The target is the FecR C-terminal domain-containing protein from Fusobacterium, possibly just one domain of it: MKRFTLTIFLILNTLIFSSALNRDIDIIDMPLHEVLAVLSKETGKNLICSKEAKDIVIDTYFNKGEDVNSVLQFLAETYDLSLKKENNTTIFIK

The starting design is an antibody Fv with a heavy chain (HC) and a light chain (LC): VH: QVQLVQSGAEVKKPGASVKVSCKASGYTFTSYNMNWVRQAPGQGLEWIGVIKPADGRTWLDQKFKDRVTITVDKSTSTAYMELSSLRSEDTAVYYCARRTDTTTALLYWGQGTLVTVSS VL: EIVLTQSPATLSLSPGERATLSCRASESASFFGDPEMNWFQQKPGQPPKLLIHANSILASGVPSRFSGSGSGTDFTLTISSLEPEDFAVYFCQQKDFYQYTFGGGTKVEIK

Predicted complex (target, then binder):
Amino acid sequence: MKRFTLTIFLILNTLIFSSALNRDIDIIDMPLHEVLAVLSKETGKNLICSKEAKDIVIDTYFNKGEDVNSVLQFLAETYDLSLKKENNTTIFIK
Amino acid sequence: QVQLVQSGAEVKKPGASVKVSCKASGYTFTSYNMNWVRQAPGQGLEWIGVIKPADGRTWLDQKFKDRVTITVDKSTSTAYMELSSLRSEDTAVYYCARRTDTTTALLYWGQGTLVTVSS
Amino acid sequence: EIVLTQSPATLSLSPGERATLSCRASESASFFGDPEMNWFQQKPGQPPKLLIHANSILASGVPSRFSGSGSGTDFTLTISSLEPEDFAVYFCQQKDFYQYTFGGGTKVEIK
Repeated sequence: MKRFTLTIFLILNTLIFSSALNRDIDIIDMPLHEVLAVLSKETGKNLICSKEAKDIVIDTYFNKGEDVNSVLQFLAETYDLSLKKENNTTIFIK
Repeated sequence: QVQLVQSGAEVKKPGASVKVSCKASGYTFTSYNMNWVRQAPGQGLEWIGVIKPADGRTWLDQKFKDRVTITVDKSTSTAYMELSSLRSEDTAVYYCARRTDTTTALLYWGQGTLVTVSS
Repeated sequence: EIVLTQSPATLSLSPGERATLSCRASESASFFGDPEMNWFQQKPGQPPKLLIHANSILASGVPSRFSGSGSGTDFTLTISSLEPEDFAVYFCQQKDFYQYTFGGGTKVEIK
């Protein structure tokens, strides 16, 4: 299982990332820091959060084809977070 | 104030099905997912699956996915878990459970429903 | 799939003694370095009662004699001085993505 996961990750790292989600993403009661890790892997963006925000429990769903920036804004608005962009990094701040 | 009240004990024969209910009160039913967990006599706890009440989406442990159906009735704030093709090893107390308001930990539990499977 | 292994299976102690319960995860539940362990107490005929969440945070109404610690794959529940009501079974639990995984339990019984 872990070897298949790592192989998939390496393959995804060589793909050209689009401005839209490549698949449906179902988030079931996950801490924000884990959700951002999943989204970072899917989008190629560096997504992190403040220490105060890391354990906020996220439960939501995103459809394939949704605009990535809209997904990040929806997540921030829904969970009362601010977004800060610094170079290639987007930071979710409580 | 959050309460989860489950249906009463059931006695079933092998091969039958059982449907356990869990009525929620004291919170907005669609705002939190409902988990099902079982415990065989003298054994530990075993997670069965979860449902999102708002849209009915479910995720089940692989060992149960062919035999378990989890549903909700939003109008009565009630979750249901149906287990089919019962075997003697399915004899257990079945719980519904909901997380805390702020963490993933399961804080609120139903009183449990004993399902006994015997020939 | 994460497996939680609790030890010992049975801990025989007297009131006033210190109890130390261990929970080991087969792998880290979080690949990002901050896994959360939860602890439950269960008495016969009752559902589990949450004692500790997020490794070390006491649930509401839980006495301060209970404490949790650990990180990575090794976690500990400590009861600093056992009271009569503390003789029960204790379970550890983690959520890995969408799945809840429970340890097999440690029974704390009176010597």

Numbering is sequential along each chain, and residues without an HC or LC label belong to the target. All structures and outcomes here come from computation, with no experimental measurement.

The heavy chain faces the target's acidic strands. HC K52 forms salt bridges with D26 and D59, HC R99 forms one with D29, and HC N33 hydrogen-bonds to D29 and D59. HC W59 and LC Y98 rest against I28, while LC K95 bonds to the backbone of I28 and D29. On the helical side, LC F32 meets A37 and LC D34 pairs with K54. LC E36 lies near the similarly charged D55.

## Step 1: HC 52 and 103

How does HC K52->D / HC T103->N fare?

Result: It underperforms the starting design in silico, with no reliable pose. The lysine pairs with D26 and D59 and bonds to the backbone of I27 and T60, so an aspartate there would probably be repelled. HC T103 only grazes V57, but its share of the effect cannot be separated.

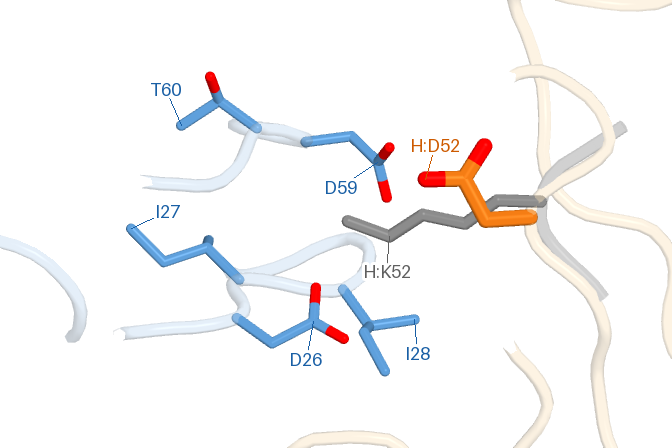
HC K52->D on the earlier pose near D26, I27, D59 and T60, with the old side chain gray, the new one orange and target residues blue. Only one of the repeated predictions is pictured each time, with dashes for its possible hydrogen bonds; some don't hold up in repeat predictions, and the text doesn't count them.

## Step 2: HC 52 and LC 32

What happens with HC K52->I / LC F32->N?

Result: The pair underperforms in silico, and its placement is uncertain. Isoleucine cannot make the lysine's salt bridges, and asparagine offers A37 less nonpolar surface than phenylalanine. Either loss could matter.

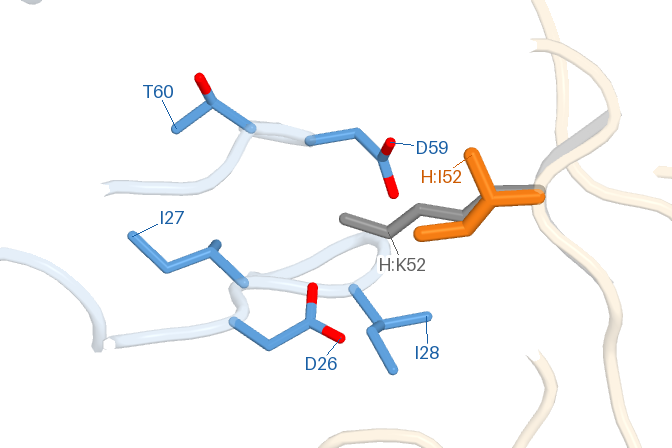
HC K52->I on the earlier pose, with D26, I27, D59 and T60.

## Step 3: HC 33 and 57

What follows from HC N33->V / HC R57->N?

Result: This variant underperforms by a wide margin in silico and finds no dependable pose. Valine lacks the amide that bonds to D29 and D59, and asparagine may be too short to lie against Y61 as the arginine does.

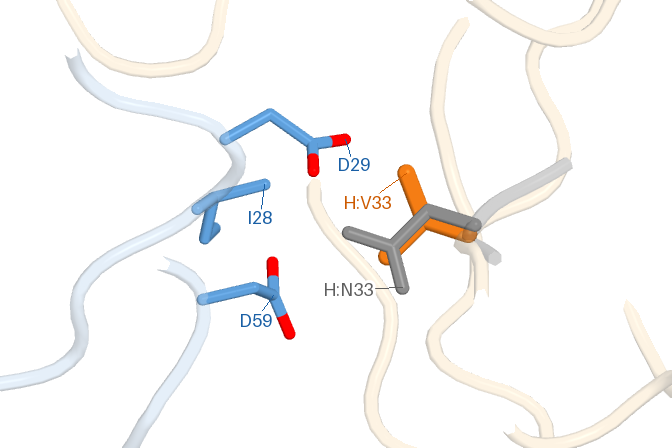
HC N33->V on the earlier pose, beside I28, D29 and D59.

## Step 4: HC 104 and LC 36

How does HC T104->V / LC E36->D compare?

Result: It greatly outperforms the starting design in silico and becomes the best design so far. HC T104 touches P31 and V57, whereas the valine lies against D29, M30 and V57. Trading a hydroxyl for a methyl plausibly suits this largely nonpolar patch. LC D36 is shorter than the glutamate but remains near D55.

The binder also shifts. LC F31 gains contact with K41, HC K52 loses its backbone bonds, and HC R57 leaves Y61. Neither substitution can take sole credit.

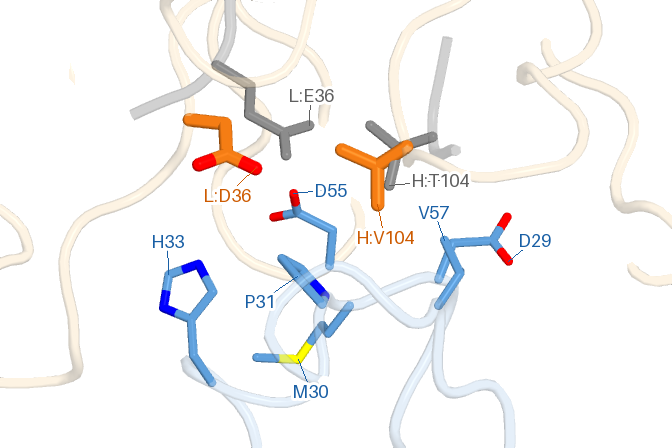
HC T104->V / LC E36->D, with D29, M30, P31, H33, D55 and V57.

## Step 5: LC 95

What does LC K95->R do?

Result: In silico, it underperforms the best design so far. Arginine keeps the lysine's bonds to the backbone of I28 and D29, but the binder moves: HC K52 regains D26 and I27, while HC V104 loses M30. The bulkier tip may force a less favorable seating.

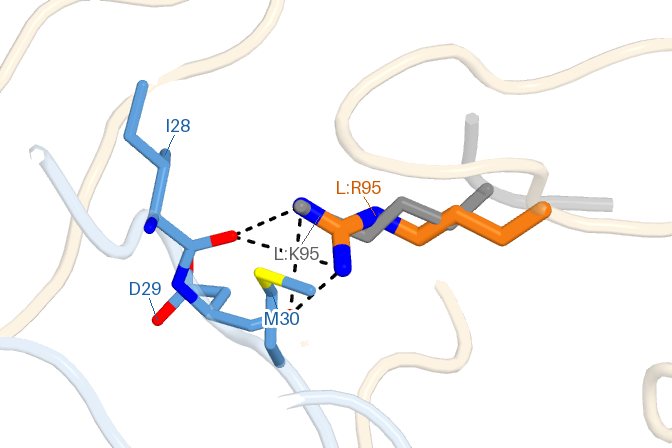
LC K95->R beside I28, D29 and M30.

## Step 6: HC 52 and LC 32

What comes of HC K52->A / LC F32->Y?

Result: The variant underperforms heavily in silico. Alanine gives up the salt bridge to D59 and makes no lasting contact. The ring at LC 32, now against V38, stays there as tyrosine. The missing positive charge is the likelier cause, and a new salt bridge between LC D36 and K54 does not compensate.

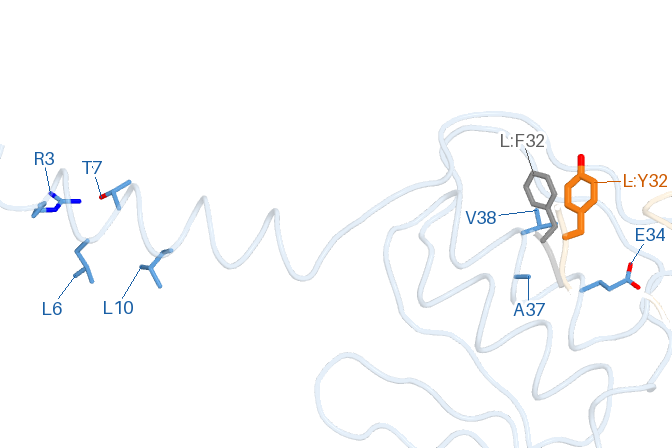
LC F32->Y, with target residues including E34, A37 and V38.

## Step 7: LC 34

What is the effect of LC D34->S?

Result: It outperforms the best design so far in silico and is carried forward. In the current pose the aspartate no longer pairs with K54, and both it and the serine merely brush H33 and E34. Contacts do not explain the gain, though removing a negative charge near E34 may help.

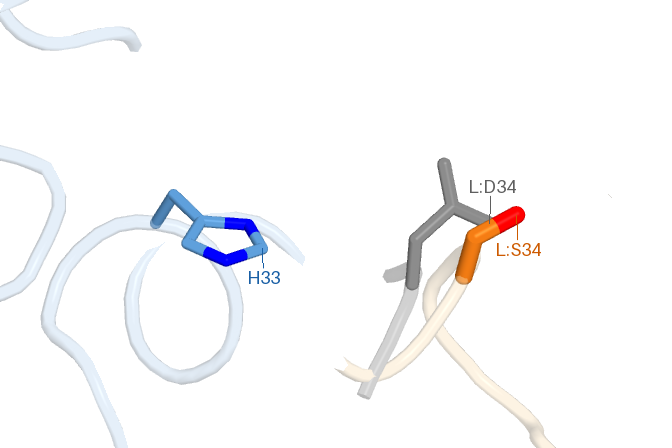
LC D34->S near H33.

## Step 8: LC 34 and 57

How does LC S34->D / LC I57->M fare?

Result: Together they underperform in silico. The restored aspartate again only skims H33 and E34, and methionine loses the isoleucine's faint contact with D55. Undoing step 7 may be enough to account for this.

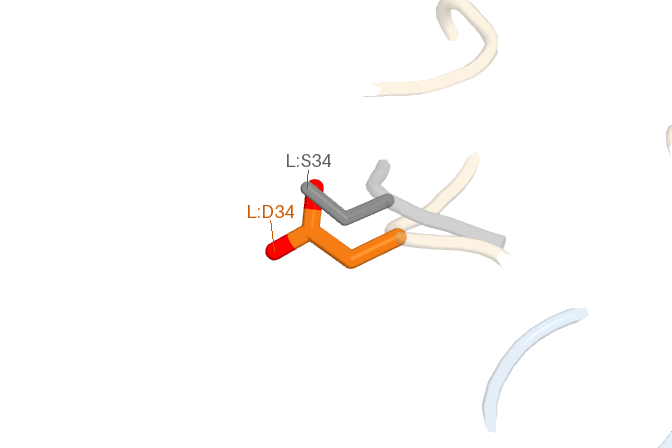
LC S34->D, with no target residue close enough to draw.

## Step 9: LC 36 and 98

What happens with LC D36->L / LC Y98->M?

Result: This combination underperforms in silico. LC D36 hydrogen-bonds to H33 and, through a backbone bond, to E34, while leucine holds no stable contact. Methionine keeps the tyrosine's contact with I28 and adds D26. The binder shifts, however, and HC R99 and HC V104 both leave V57.

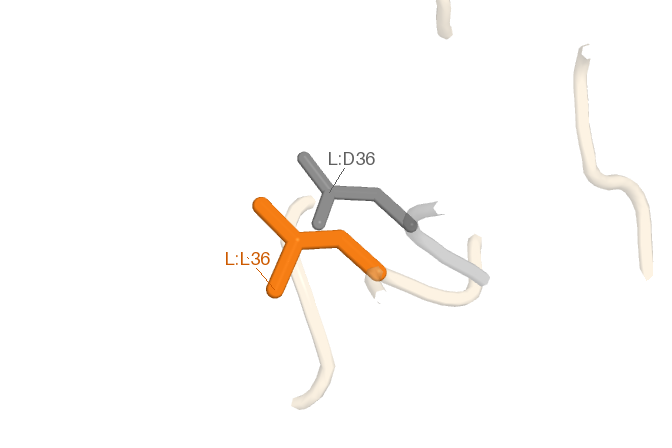
LC D36->L with the old binder laid onto the new pose and no target residue close enough to draw.

## Step 10: HC 33 and 99

What does HC N33->Y / HC R99->M bring?

Result: It underperforms sharply in silico, leaving no trustworthy pose. Both original residues engage D29, the asparagine by a hydrogen bond and the arginine by a salt bridge. A bulky ring and an uncharged methionine probably leave that carboxylate poorly matched.

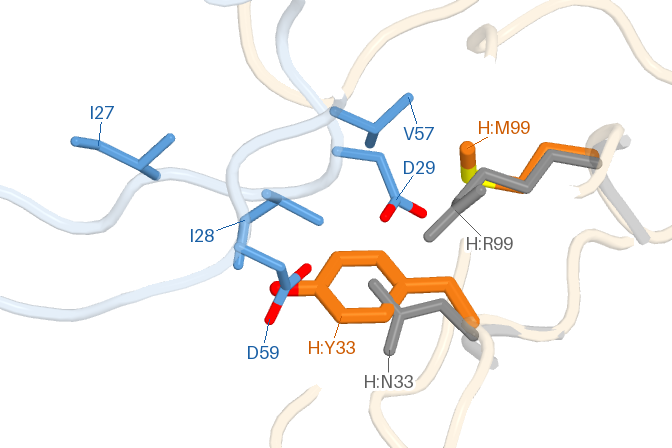
HC N33->Y / HC R99->M on the earlier pose, with D29, V57 and D59.

## Step 11: LC 32 and 57

How does LC F32->R / LC I57->R compare?

Result: The pair outperforms in silico and becomes the best design so far. LC R32 keeps the phenylalanine's contact with V38, adds M30 and forms a salt bridge with E34. LC R57 turns a glancing contact with D55 into a salt bridge. Arginine's long chain can lie along nonpolar residues while its tip reaches an acid, which may explain the gain, though the two substitutions are not tested separately.

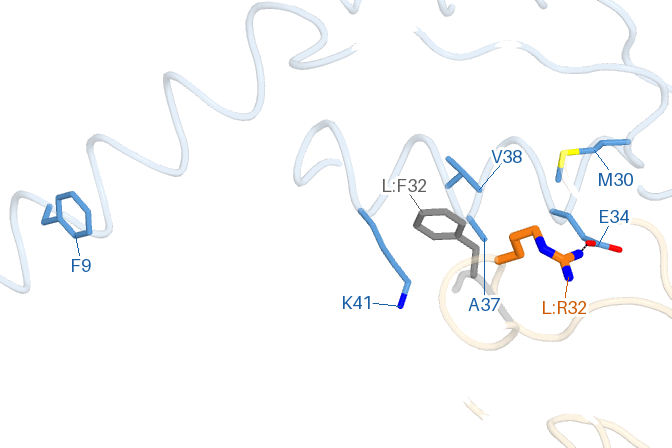
LC F32->R, with M30, E34, A37, V38 and K41.

## Step 12: LC 30 and 36

What follows from LC S30->D / LC D36->T?

Result: In silico, the variant underperforms. The serine's light touch on K41 disappears without any salt bridge forming. Threonine keeps the backbone bond to E34 but loses H33, and LC R32 comes away from M30, E34 and V38. The loop as a whole seems to fit less well.

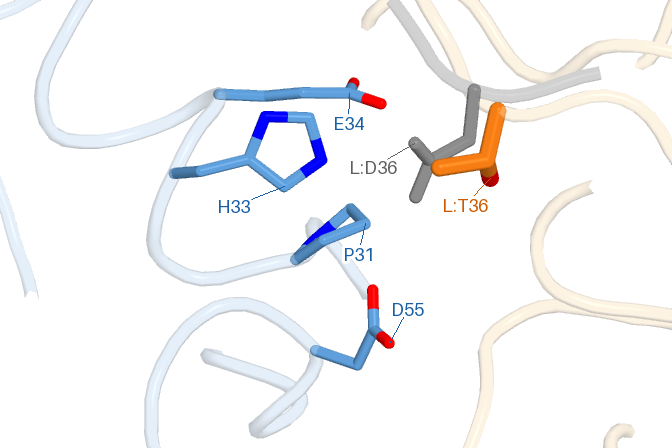
LC D36->T near P31, H33, E34 and D55.

## Step 13: LC 36

What does LC D36->L do alone?

Result: It underperforms the best design so far by a large margin in silico. Leucine sits against P31 and H33 but loses the hydrogen bonds to H33 and E34. Elsewhere, LC R32 leaves V38, HC V104 leaves D29, and LC F97 loses its backbone bond with I28. The aspartate's bonding apparently outweighs the cost of its acidic neighbors, E34 and D55.

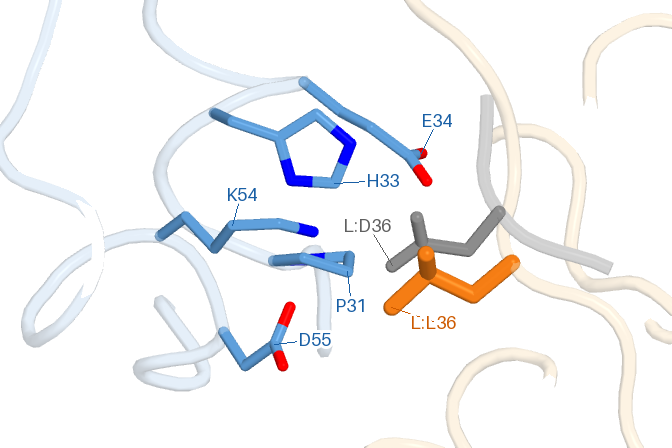
LC D36->L, with P31, H33, E34, K54 and D55.

## Step 14: HC 52 and LC 96

What comes of HC K52->D / LC D96->L?

Result: The design underperforms severely in silico, and its pose is unresolved. A negative charge replaces the lysine that pairs with D59, probably causing repulsion. LC D96 only grazes I28 and M30, so its role is less clear.

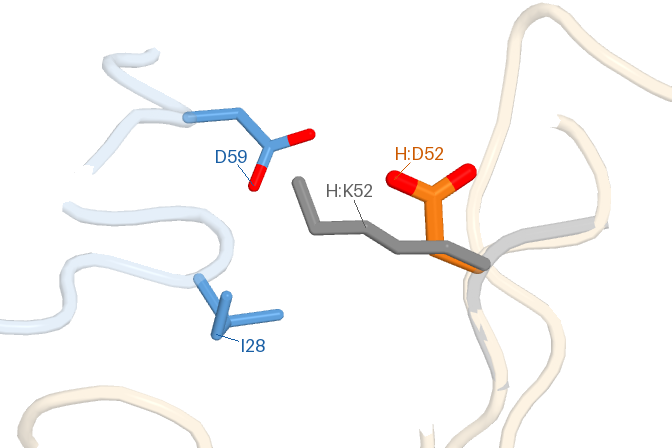
HC K52->D on the earlier pose, beside I28 and D59.

## Step 15: HC 104 and LC 96

How does HC V104->T / LC D96->L fare?

Result: It underperforms in silico. Valine spans D29, M30, P31 and V57, while the more polar threonine keeps only V57. LC L96 just brushes E34. The binder shifts, restoring the HC K52 bonds to D26, I27 and T60 but pulling LC R32 off M30 and E34, apparently a poor exchange.

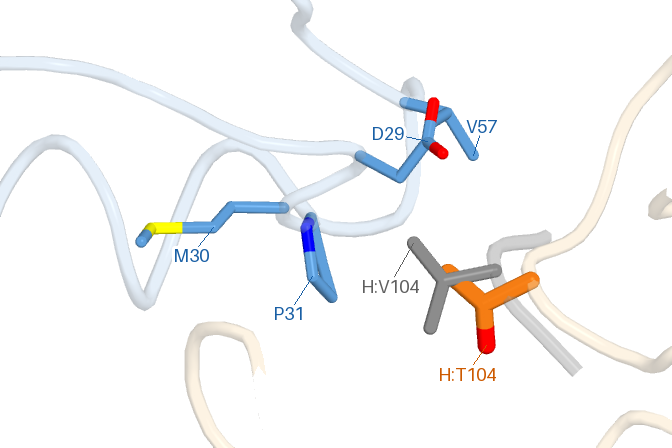
HC V104->T, with D29, M30, P31 and V57.

## Step 16: HC 33 and LC 96

What happens with HC N33->Y / LC D96->W?

Result: These substitutions underperform in silico. Tyrosine lies against I28, D29 and D59 and hydrogen-bonds to D59, but gives up the asparagine's bond to D29. Tryptophan finds no steady partner, and LC F97 loses its backbone bond with I28. Either large ring could be responsible.

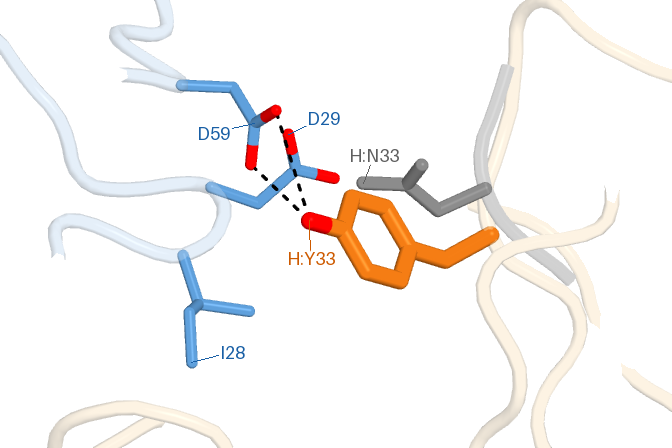
HC N33->Y beside I28, D29 and D59.

## Step 17: HC 104 and LC 34

What is the effect of HC V104->T / LC S34->D?

Result: Restoring these starting residues gives a design that underperforms in silico. Threonine keeps M30 and V57 but loses D29 and P31, and LC 34 remains barely in reach of H33. LC F31 also leaves V38, and LC R32 leaves M30. This agrees with steps 7 and 15 without isolating either position.

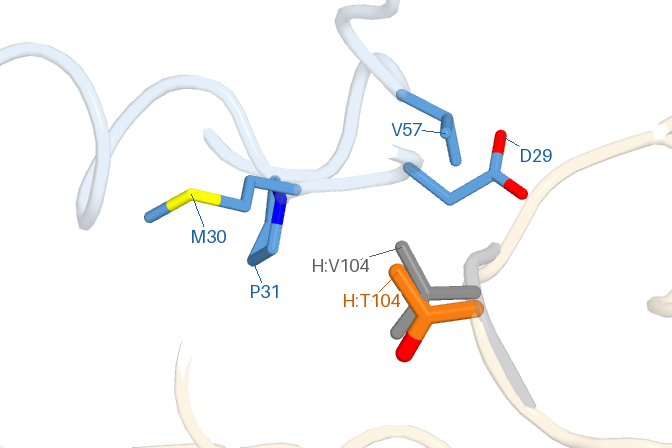
HC V104->T against D29, M30, P31 and V57.

## Step 18: LC 54

What does LC A54->R do?

Result: It underperforms drastically in silico, with no credible pose. The alanine sits just within reach of K54 and D55. Arginine might pair with D55, but crowding or repulsion from K54 could dominate.

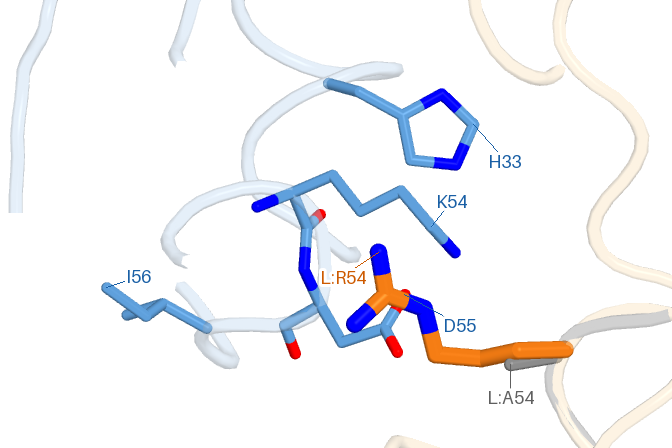
LC A54->R on the earlier pose, with H33, K54, D55 and I56.

## What the target wants

The best design overall comes from step 11 and carries HC T104->V / LC F32->R / LC D34->S / LC E36->D / LC I57->R. It far outperforms the start in silico, with a confidently predicted interface: VH: QVQLVQSGAEVKKPGASVKVSCKASGYTFTSYNMNWVRQAPGQGLEWIGVIKPADGRTWLDQKFKDRVTITVDKSTSTAYMELSSLRSEDTAVYYCARRTDTTVALLYWGQGTLVTVSS VL: EIVLTQSPATLSLSPGERATLSCRASESASFRGSPDMNWFQQKPGQPPKLLIHANSRLASGVPSRFSGSGSGTDFTLTISSLEPEDFAVYFCQQKDFYQYTFGGGTKVEIK

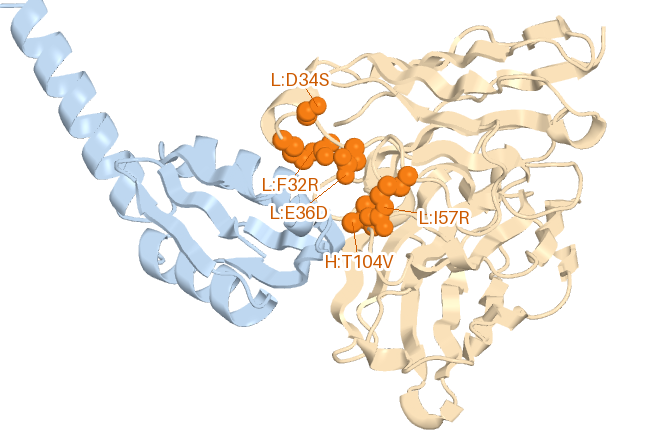
The final complex, with the target pale blue, the binder pale orange and side chains that differ from the start as orange spheres.

The predictions favor positive charges placed against the target's acids: HC K52 at D59, HC R99 at D29, LC R32 at E34 and LC R57 at D55. They also favor short hydrogen-bonding side chains, with HC N33 at D29 and LC D36 at H33, and lysine over arginine at LC 95 along the strand backbone.

Nonpolar contacts complete the modelled interface. HC V104 covers M30, P31 and V57, the rings of HC W59 and LC Y98 meet I28, and LC F31 and LC F97 rest on V38.

The clearest things to avoid, from single substitutions, are leucine at LC 36, arginine at LC 54 or LC 95, and aspartate in place of serine at LC 34. Paired substitutions add less direct evidence against removing the charge at HC 52 or HC 99, replacing HC N33, returning HC 104 to threonine, or putting a large nonpolar residue at LC 96.